The target is the bacterial Trm112p-like protein, with this sequence: MVNPELLKILVCPENKTPLHPAAPEVLDALNAEVVAGTLKNRAGDTVTDLIQEGLIREDGAVLYIVRDDIPVMLIEEAVPLAKDGSDC
The starting binder is an antibody, given here as its heavy and light variable domains: VH: EVQLVESGGGLVQPGGSLRLSCVASGFTFSKSNMNWVRQAPGKGLEWLSYISAIFGNEYYADSVKGRFTISRDNAKNSMYLQMNSLRAEDTAVYYCVRFTYKKSGGIYALTSVSWGQGTLVTVSS VL: DIVMTQSPLSLPVTPGEPASISCRSSQSLLRNGLNYLDWYLQKPGQSPQLLIYLASKRASGVPDRFSGSGSGTDFTLKISRVEAEDVGVYYCMQQYHLYTFGQGTRLEIK

Predicted structure:
Amino acid sequence: MVNPELLKILVCPENKTPLHPAAPEVLDALNAEVVAGTLKNRAGDTVTDLIQEGLIREDGAVLYIVRDDIPVMLIEEAVPLAKDGSDC
Amino acid sequence: EVQLVESGGGLVQPGGSLRLSCVASGFTFSKSNMNWVRQAPGKGLEWLSYISAIFGNEYYADSVKGRFTISRDNAKNSMYLQMNSLRAEDTAVYYCVRFTYKKSGGIYALTSVSWGQGTLVTVSS
Amino acid sequence: DIVMTQSPLSLPVTPGEPASISCRSSQSLLRNGLNYLDWYLQKPGQSPQLLIYLASKRASGVPDRFSGSGSGTDFTLKISRVEAEDVGVYYCMQQYHLYTFGQGTRLEIK
């Protein structure tokens, strides 16, 4: 899991707002789409690795994937959480 | 105990419409992806559609895309299938289905499936 | 859509004998070391039940006489010794992209 002290200072590289850990039920819902081959990141690439941890931006619009306890803080690899991507 | 109860089936003429309902209990419906699957008499299973829990994304099989619309009402623990432009080949028993994905042995996988009893739709003149 | 093809479509077996069912997909179901292929059994008058997931993993409560194998496009379900309760229609299902069932294999006691 991501170090709690790191979480206090992490912000979204896009809009500089705080992040919080994704709840288990959000991860379960996302991973159901990963295993169905339907989850896309912002670059349009299919997310193929199961999501073990994620950090959700305070507005709820995107999730950043955590791999091997290290947050992947790349805007293009973030997972959009809004249905049509227009807003939260 | 998980329960899924379909309703709304019946006899309809070709070109007609029906709306199927599924009422769920025994689990947190608002956090579950939900599916429709059908089985024509004497034939195999066909997945039709699912709607994701948190994001509301809708997915359809090619055979029904543009004619069928899936929806959900979390306040009523209900899922719906609006079927338009029905054809004889849409005659089938329609099942409400929950695929459950959970982490097992370090891997998120489909580990259980819950089915309703089904509702019969007959499309005939 | 991904097409799933089963063979045989009808499989009469003698109780106590092994059975084998083949499933082929129109494209590879392998992603990151996992094969996104499941097997279901629909017993007479019942809803389908999950037997095998990720090609080879047994679902909870499934006897160890059921085993799955294969990778990529070719998959096999084996029953080491068929019992009377194993009668029904077996379906493979891909979950690589959405869901698609095979046509079904009817297993019967002869």
């Amino acid at each position: 899991m991501v170090n709690p002290e790191l979480l206090k200072i992490l912000v979204c590289p896009e809009n500089k707002t705080p992040l919080h850990p994704a709840a288990p039920e959000v991860l379960d819902a996302l991973n159901a789409e990963v295993v169905a081959g339907t989850l896309k990141n912002r670059a349009g690439d299919t997310v193929t690795d199961l999501i073990q941890e994620g950090l959700i931006r305070e507005d709820g619009a995107v999730l950043y994937i955590v791999r091997d306890d290290i947050p992947v803080m790349l805007i293009e690899e973030a997972v959009p959480l809004a249905k049509d991507g227009s807003d939260c | 105990e998980v329960q899924l109860v379909e309703s709304g089936g019946g006899l309809v003429q070709p070109g007609g419409s029906l709306r199927l309902s599924c009422v769920a209990s025994g689990f947190t419906f608002s956090k579950s992806n939900m599916n429709w699957v059908r089985q024509a008499p004497g034939k195999g299973l066909e997945w039709l559609s699912y709607i994701s829990a948190i994001f509301g994304n809708e997915y359809y099989a090619d055979s029904v895309k543009g004619r069928f619309t899936i929806s959900r009402d979390n306040a009523k623990n209900s899922m719906y299938l609006q079927m338009n432009s029905l054809r004889a080949e849409d005659t089938a028993v329609y099942y409400c289905v929950r695929f459950t994905y959970k982490k097992s042995g370090g891997i998120y996988a489909l580990t259980s499936v819950s089915w309703g009893q089904g509702t019969l739709v007959t499309v005939s003149s | 859509d991904i097409v799933m093809t089963q063979s045989p479509l009808s499989l009469p077996v003698t109780p106590g004998e092994p059975a084998s069912i083949s499933c082929r997909s129109s494209q590879s179901l392998l992603r990151n070391g996992l094969n996104y292929l499941d097997w279901y059994l629909q017993k007479p008058g019942q809803s389908p039940q999950l037997l095998i997931y990720l090609a080879s993993k047994r679902a909870s409560g499934v006897p160890d006489r059921f085993s799955g194998s294969g990778s990529g496009t070719d998959f096999t379900l084996k029953i080491s010794r068929v019992e009377a309760e194993d009668v029904g229609v077996y379906y493979c299902m891909q979950q690589y992209h959405l869901y698609t069932f095979g046509q079904g294999t009817r297993l019967e006691i002869k």
The structures and binding effects described here are all computed predictions; nothing has been measured.

Step 1 makes one edit, light Y96L, in the third light-chain loop (CDR-L3; residues are numbered straight along each chain). It comes out ahead in the prediction and becomes the incumbent. Y96 only grazes the target's V35, A36 and G37, and L96 does the same. Nearby, light Q95 now packs against V35, while heavy F55 reaches the target's A82 and K83. Heavy Y108 loses a hydrogen bond to D28. A plausible reading is that a smaller, greasy side chain suits this mostly nonpolar strip better than a bulky ring.

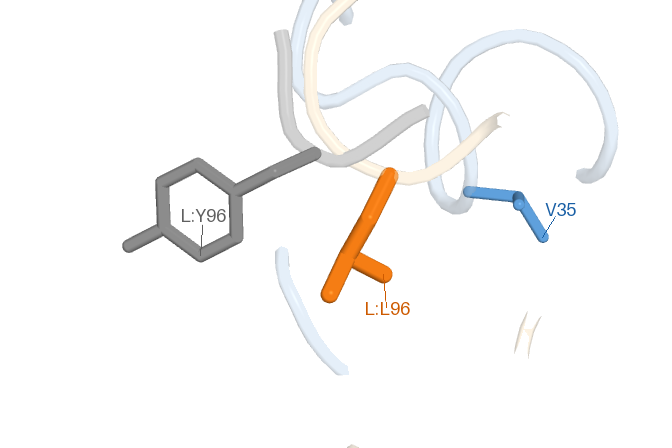
Light Y96L, with the old side chain in gray, the new one in orange and the target's V35 in blue. Each close-up shows one of several predicted models, with close polar atoms joined by dashes; only those that persist from model to model count as bonds in the text.

Step 2 combines heavy Y50N, in CDR-H2, with light L98Y, in CDR-L3. The pair scores far below the incumbent, which stays. Y50 packs on the target's T38 and hydrogen-bonds to it; L98 pairs backbone to backbone with A36. With both edits the model finds no clear placement, so there are no new contacts to read. Asparagine is smaller than tyrosine and has no ring to lay against T38, which may contribute, but this step cannot divide the blame.

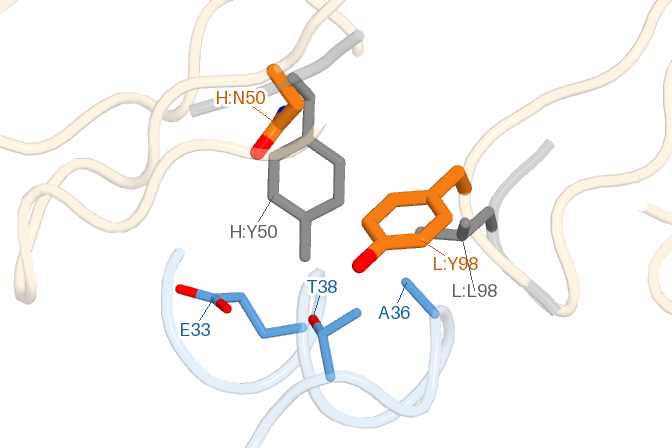
Heavy Y50N and light L98Y, drawn with the target's E33, A36 and T38.

Step 3 edits the long third heavy loop, CDR-H3, twice: heavy K102Y and heavy G106T. This double edit is far less likely to bind, by the model, and is dropped. Both original residues sit at the margin, K102 lightly touching the target's D28 and G106 lightly touching Q52. The variant has no dependable pose. One possible factor is that tyrosine removes a positive charge close to an acidic residue, though G106T changes at the same time.

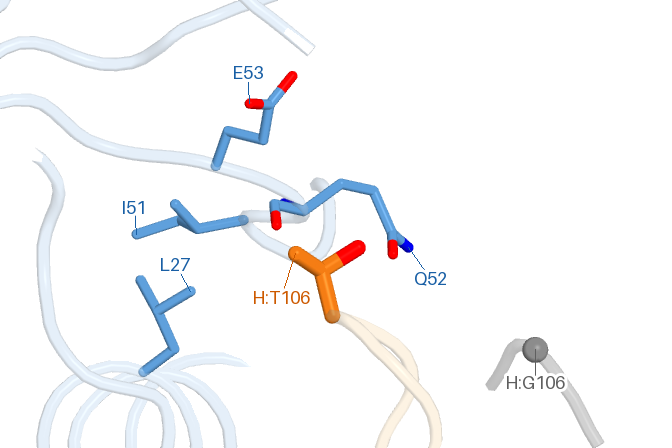
Heavy G106T, with the variant laid onto the earlier design's pose, near the target's L27, I51, Q52 and E53.

Step 4 tries heavy K102V by itself. It is predicted to be very harmful, and the incumbent is kept. V102 has no steady contact with the target, and the disturbance spreads: heavy K31 stops packing on V26, and heavy F55 trades A82 and K83 for L30. As valine is uncharged, the result fits the idea that a positive charge near D28 matters here, even without a close contact.

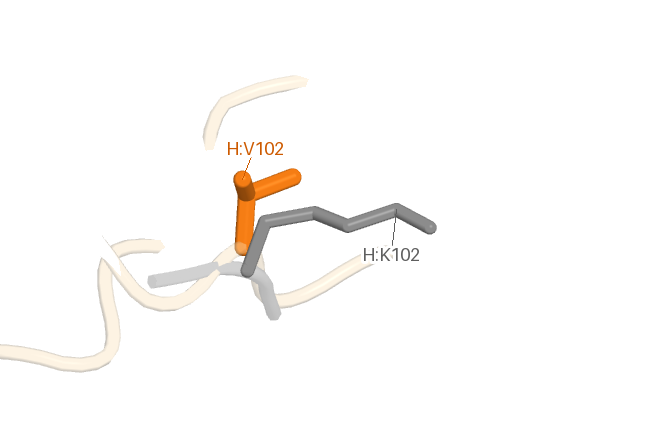
Heavy K102V, with the old binder laid onto the new pose and no target residue close enough to be drawn.

Step 5 returns to CDR-L3 with light L98F alone. It scores far below the incumbent and is not carried forward. L98 meets A36 through its backbone, a bond that any residue could in principle make, yet the phenylalanine variant gives no trustworthy pose. The likely problem is therefore size: a bulky ring may not fit where leucine does.

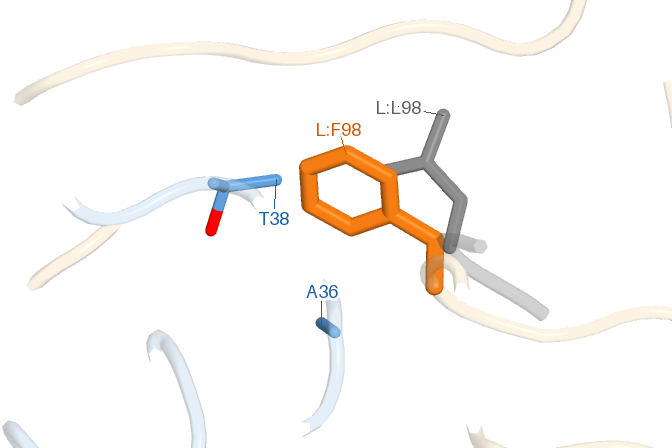
Light L98F, with the variant laid onto the earlier design's pose, near the target's A36 and T38.

Step 6 pairs two CDR-H3 edits, heavy Y101L and heavy K103Y. Together they fall far behind in the prediction, so the incumbent stands. Y101 packs on the target's A32 and V35, while K103 lies lightly against D28 and Q52. The model cannot place the variant with any assurance. Losing K103's positive charge beside D28 may hurt, but the two edits are not separated.

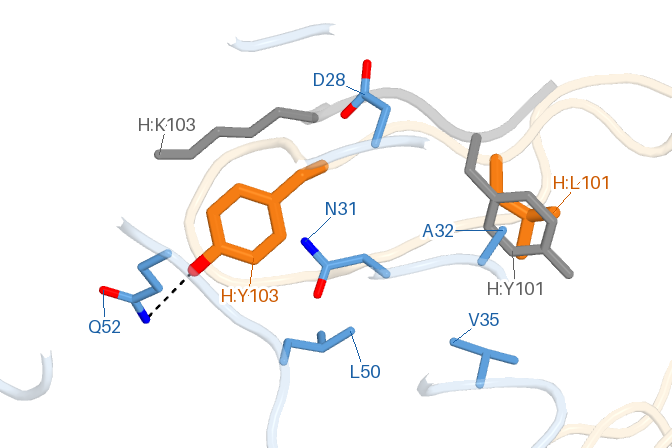
Heavy Y101L and heavy K103Y, with the target's D28, N31, A32, V35, L50 and Q52.

Step 7 joins heavy K31S, in CDR-H1, to light H97N, in CDR-L3. The combination is predicted to be severely harmful and is set aside. K31 packs on the target's E25 and V26, whereas H97 merely brushes A36. No reliable pose comes back. Serine is short and uncharged, so it cannot offer E25 the opposite charge that lysine does; this is a reasonable suspicion, not an isolated effect.

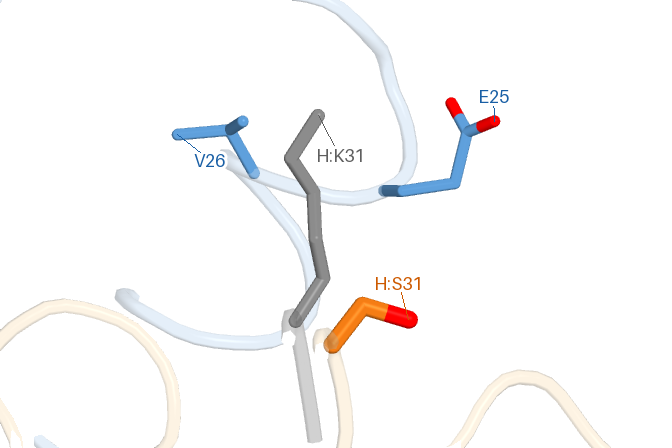
Heavy K31S, drawn with the target's E25 and V26.

Step 8 makes two edits in CDR-H1, heavy S30R and heavy N33H. The pair scores above the incumbent and replaces it. N33 hydrogen-bonds to the backbone of A29; H33 gives that up and packs on A32 instead. R30, like S30, makes no steady contact at this stage. Around them, heavy Y50 gains a hydrogen bond to E33 and heavy A53 packs on A29, while heavy I54 loses L30 and L81. The broader histidine ring may cover A32 better, but the gain belongs to the pair.

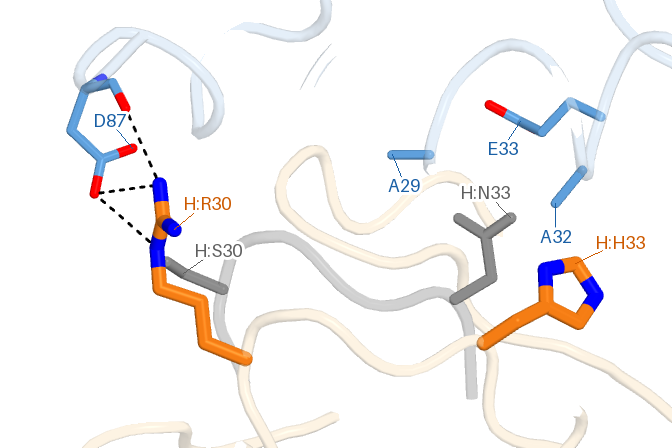
Heavy N33H and heavy S30R, with the target's A29, A32, E33 and D87.

Step 9 tests heavy I54K in CDR-H2. It is far less likely to bind, by the model, and the incumbent remains. I54 packs on the target's E25, V26 and A29; with lysine the pose is lost. E25 might seem to invite a positive charge, but V26 and A29 are greasy, and the probable cost is placing a charged group where a nonpolar one was packed.

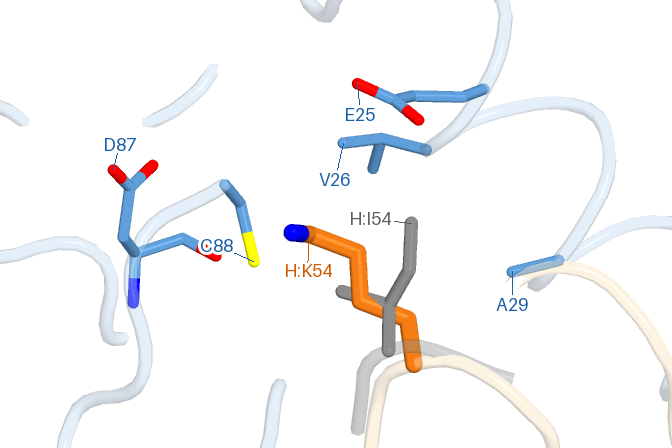
Heavy I54K, with the target's E25, V26, A29, D87 and C88.

Step 10 changes CDR-H3 at two places, heavy G106N and heavy Y108M. The result comes out ahead in the prediction and is the new incumbent. G106 has no steady contact, but N106 hydrogen-bonds to Q52. Y108 packs on D28, N31 and L50 and hydrogen-bonds to the backbone of D28; M108 loses that bond, keeps the packing and adds V35. Heavy R30 now packs on D87, though heavy F55 leaves A29. A polar side chain facing polar Q52 is a sensible partial explanation, with the two edits' shares unknown.

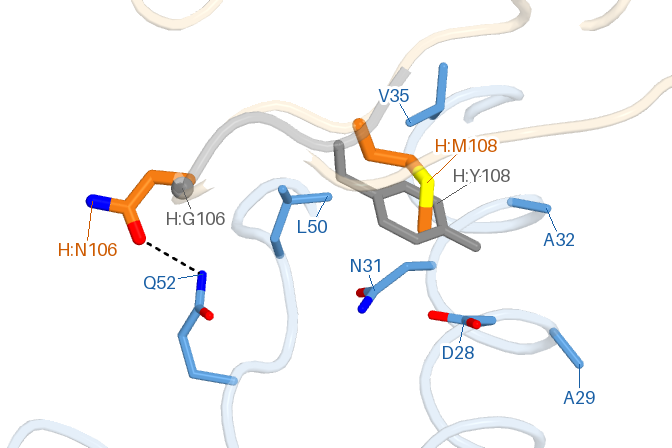
Heavy Y108M and heavy G106N, with the target's D28, A29, N31, A32, V35, L50 and Q52.

Step 11 couples heavy Y59I, in CDR-H2, with light L96T, in CDR-L3. The double edit scores below the incumbent and is discarded. Y59 packs on T38 and hydrogen-bonds to its backbone; I59 still packs there but, having no polar group, cannot make the bond. That may explain part of the drop. T96 grazes the same residues as L96. Heavy R30 also loses its contacts with D87, and heavy K31 its packing on E25.

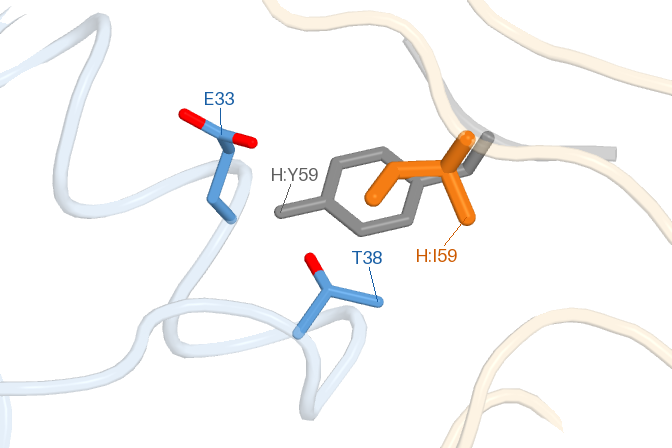
Heavy Y59I, drawn with the target's E33 and T38.

Step 12 alters CDR-L1 with light R31K and light N32I. The pair is predicted to be harmful, so the incumbent stays. R31 hydrogen-bonds to the backbone of V34 and V35, but K31 turns to T48. At position 32, both residues only skim T48 and D49. Lysine keeps the charge but has a smaller polar group than arginine, which may be why it does not hold the same partners.

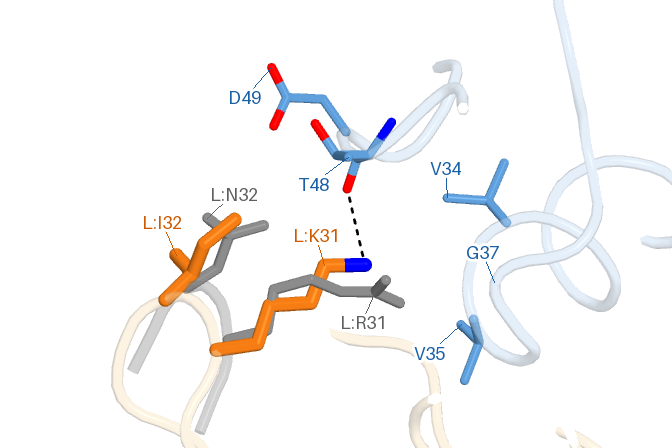
Light R31K and light N32I, with the target's V34, V35, G37, T48 and D49.

Step 13 places heavy S52E and heavy Y59R together in CDR-H2. They score far below the incumbent and go no further. S52 packs on the target's E33, and Y59 holds T38. The variant yields no pose to rely on. A glutamate at 52 would set one negative charge near another, a likely source of repulsion, though Y59R may share the blame.

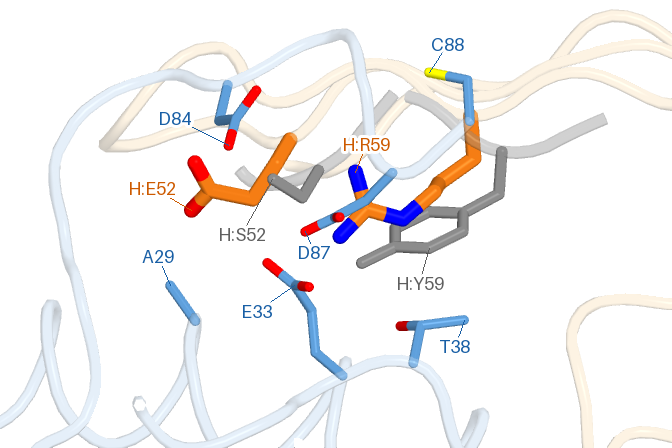
Heavy Y59R and heavy S52E, with the target's A29, E33, T38, D84, D87 and C88.

Step 14 is the single edit heavy Y101F, in CDR-H3. It is predicted to be harmless, about level with the incumbent, and is not carried forward. Y101 packs on A32 and V35; F101 keeps A32 but not V35. The two differ only by a hydroxyl, so the aromatic ring probably does most of the work.

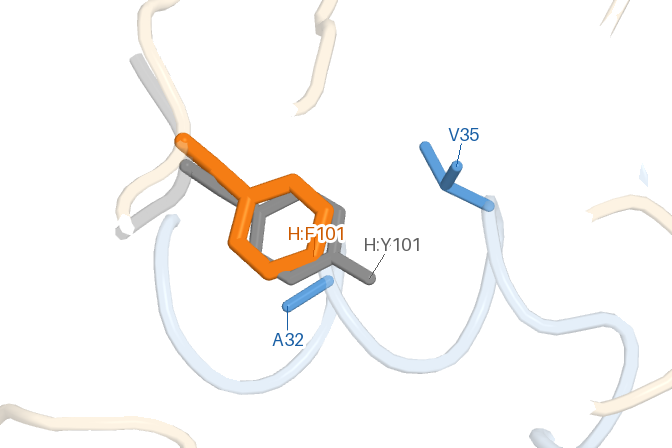
Heavy Y101F, drawn with the target's A32 and V35.

Step 15 brings heavy S52G and heavy Y101L together. This version comes out behind, and the incumbent is retained. G52 only skims E33, and L101 packs on A32 but not V35. Heavy Y59 gains contact with E33, while heavy Y50 loses its hydrogen bond there and heavy R30 lets go of D87. Glycine has no side chain to pack with, which may account for some of the loss.

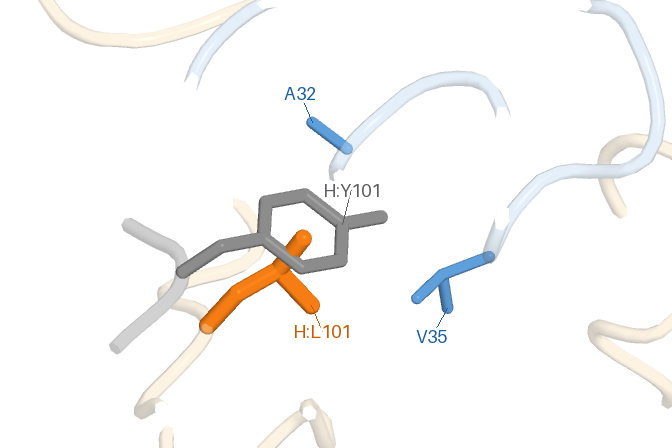
Heavy Y101L, with the target's A32 and V35.

Step 16 pairs heavy R30S with heavy I54L. It is less likely to bind, by the model, and is rejected. In the incumbent, R30 forms salt bridges with E25 and D87; S30 makes no steady contact. L54 still packs on V26 and A29 but not on E25. Losing a positive charge between two acids is the simplest explanation, although the leucine could also contribute.

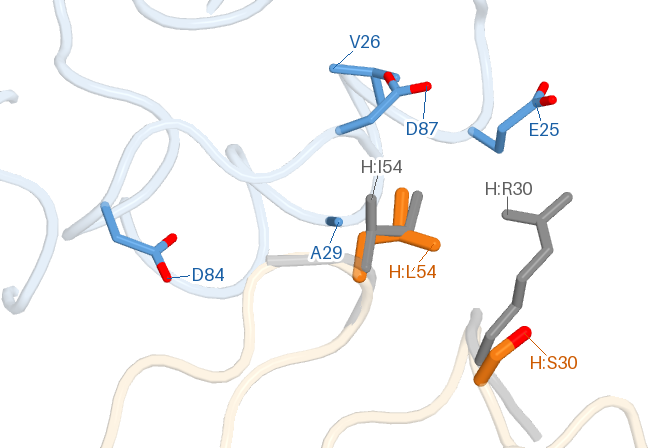
Heavy I54L and heavy R30S, with the target's E25, V26, A29, D84 and D87.

Step 17 unites heavy N57T, in CDR-H2, with light N32A, in CDR-L1. The pair lands far below the incumbent, which is kept. N57 packs on E33 and hydrogen-bonds to it, whereas T57 barely reaches it; A32 loses the light touch on T48 and D49. Heavy R30 also comes off D87. Threonine's shorter reach may matter, but the contacts do not fully explain so large a drop.

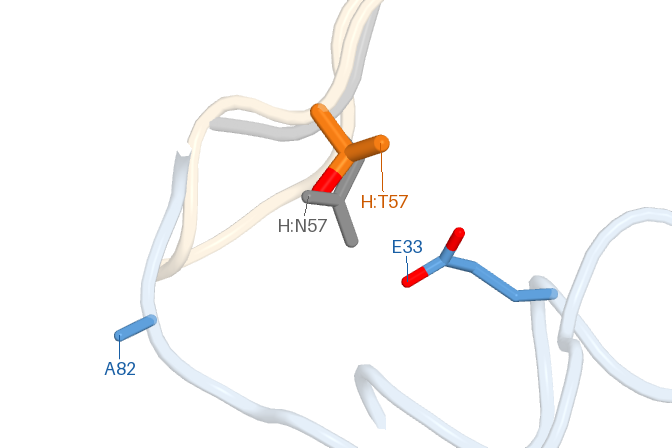
Heavy N57T, drawn with the target's E33 and A82.

The best design is therefore the incumbent from step 10, which carries light Y96L and heavy S30R, N33H, G106N and Y108M. It is predicted to bind far better than the start: VH: EVQLVESGGGLVQPGGSLRLSCVASGFTFRKSHMNWVRQAPGKGLEWLSYISAIFGNEYYADSVKGRFTISRDNAKNSMYLQMNSLRAEDTAVYYCVRFTYKKSGNIMALTSVSWGQGTLVTVSS VL: DIVMTQSPLSLPVTPGEPASISCRSSQSLLRNGLNYLDWYLQKPGQSPQLLIYLASKRASGVPDRFSGSGSGTDFTLKISRVEAEDVGVYYCMQQLHLYTFGQGTRLEIK

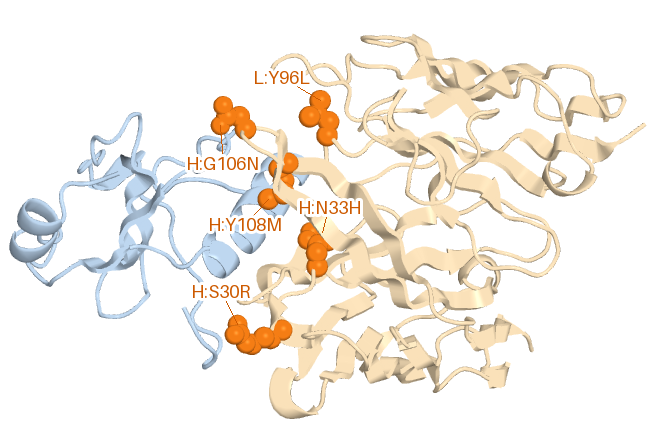
The whole final complex, target in pale blue and binder in pale orange, with the side chains that differ from the start as orange spheres.

What does this target want from a binder? The predictions favor positive charge opposite its acids. Heavy K102 has the clearest support, since valine alone does great harm; heavy R30 and K31, near E25 and D87, fit the same pattern but were only changed alongside other residues. Heavy I54 should stay greasy and uncharged against V26 and A29. Light L98 should not become a bulky aromatic, while light 96 prefers leucine to tyrosine. Heavy 101 accepts either tyrosine or phenylalanine on A32 and V35; leucine appears only in losing pairs. Around E33 and T38, the predictions favor keeping heavy Y50, S52, N57 and Y59, and an acid at 52 looks risky, though every edit at these four came with a partner. The same doubt covers light R31, which holds the backbone of V34 and V35, and the helpful pairs H33 with R30 and N106 with M108.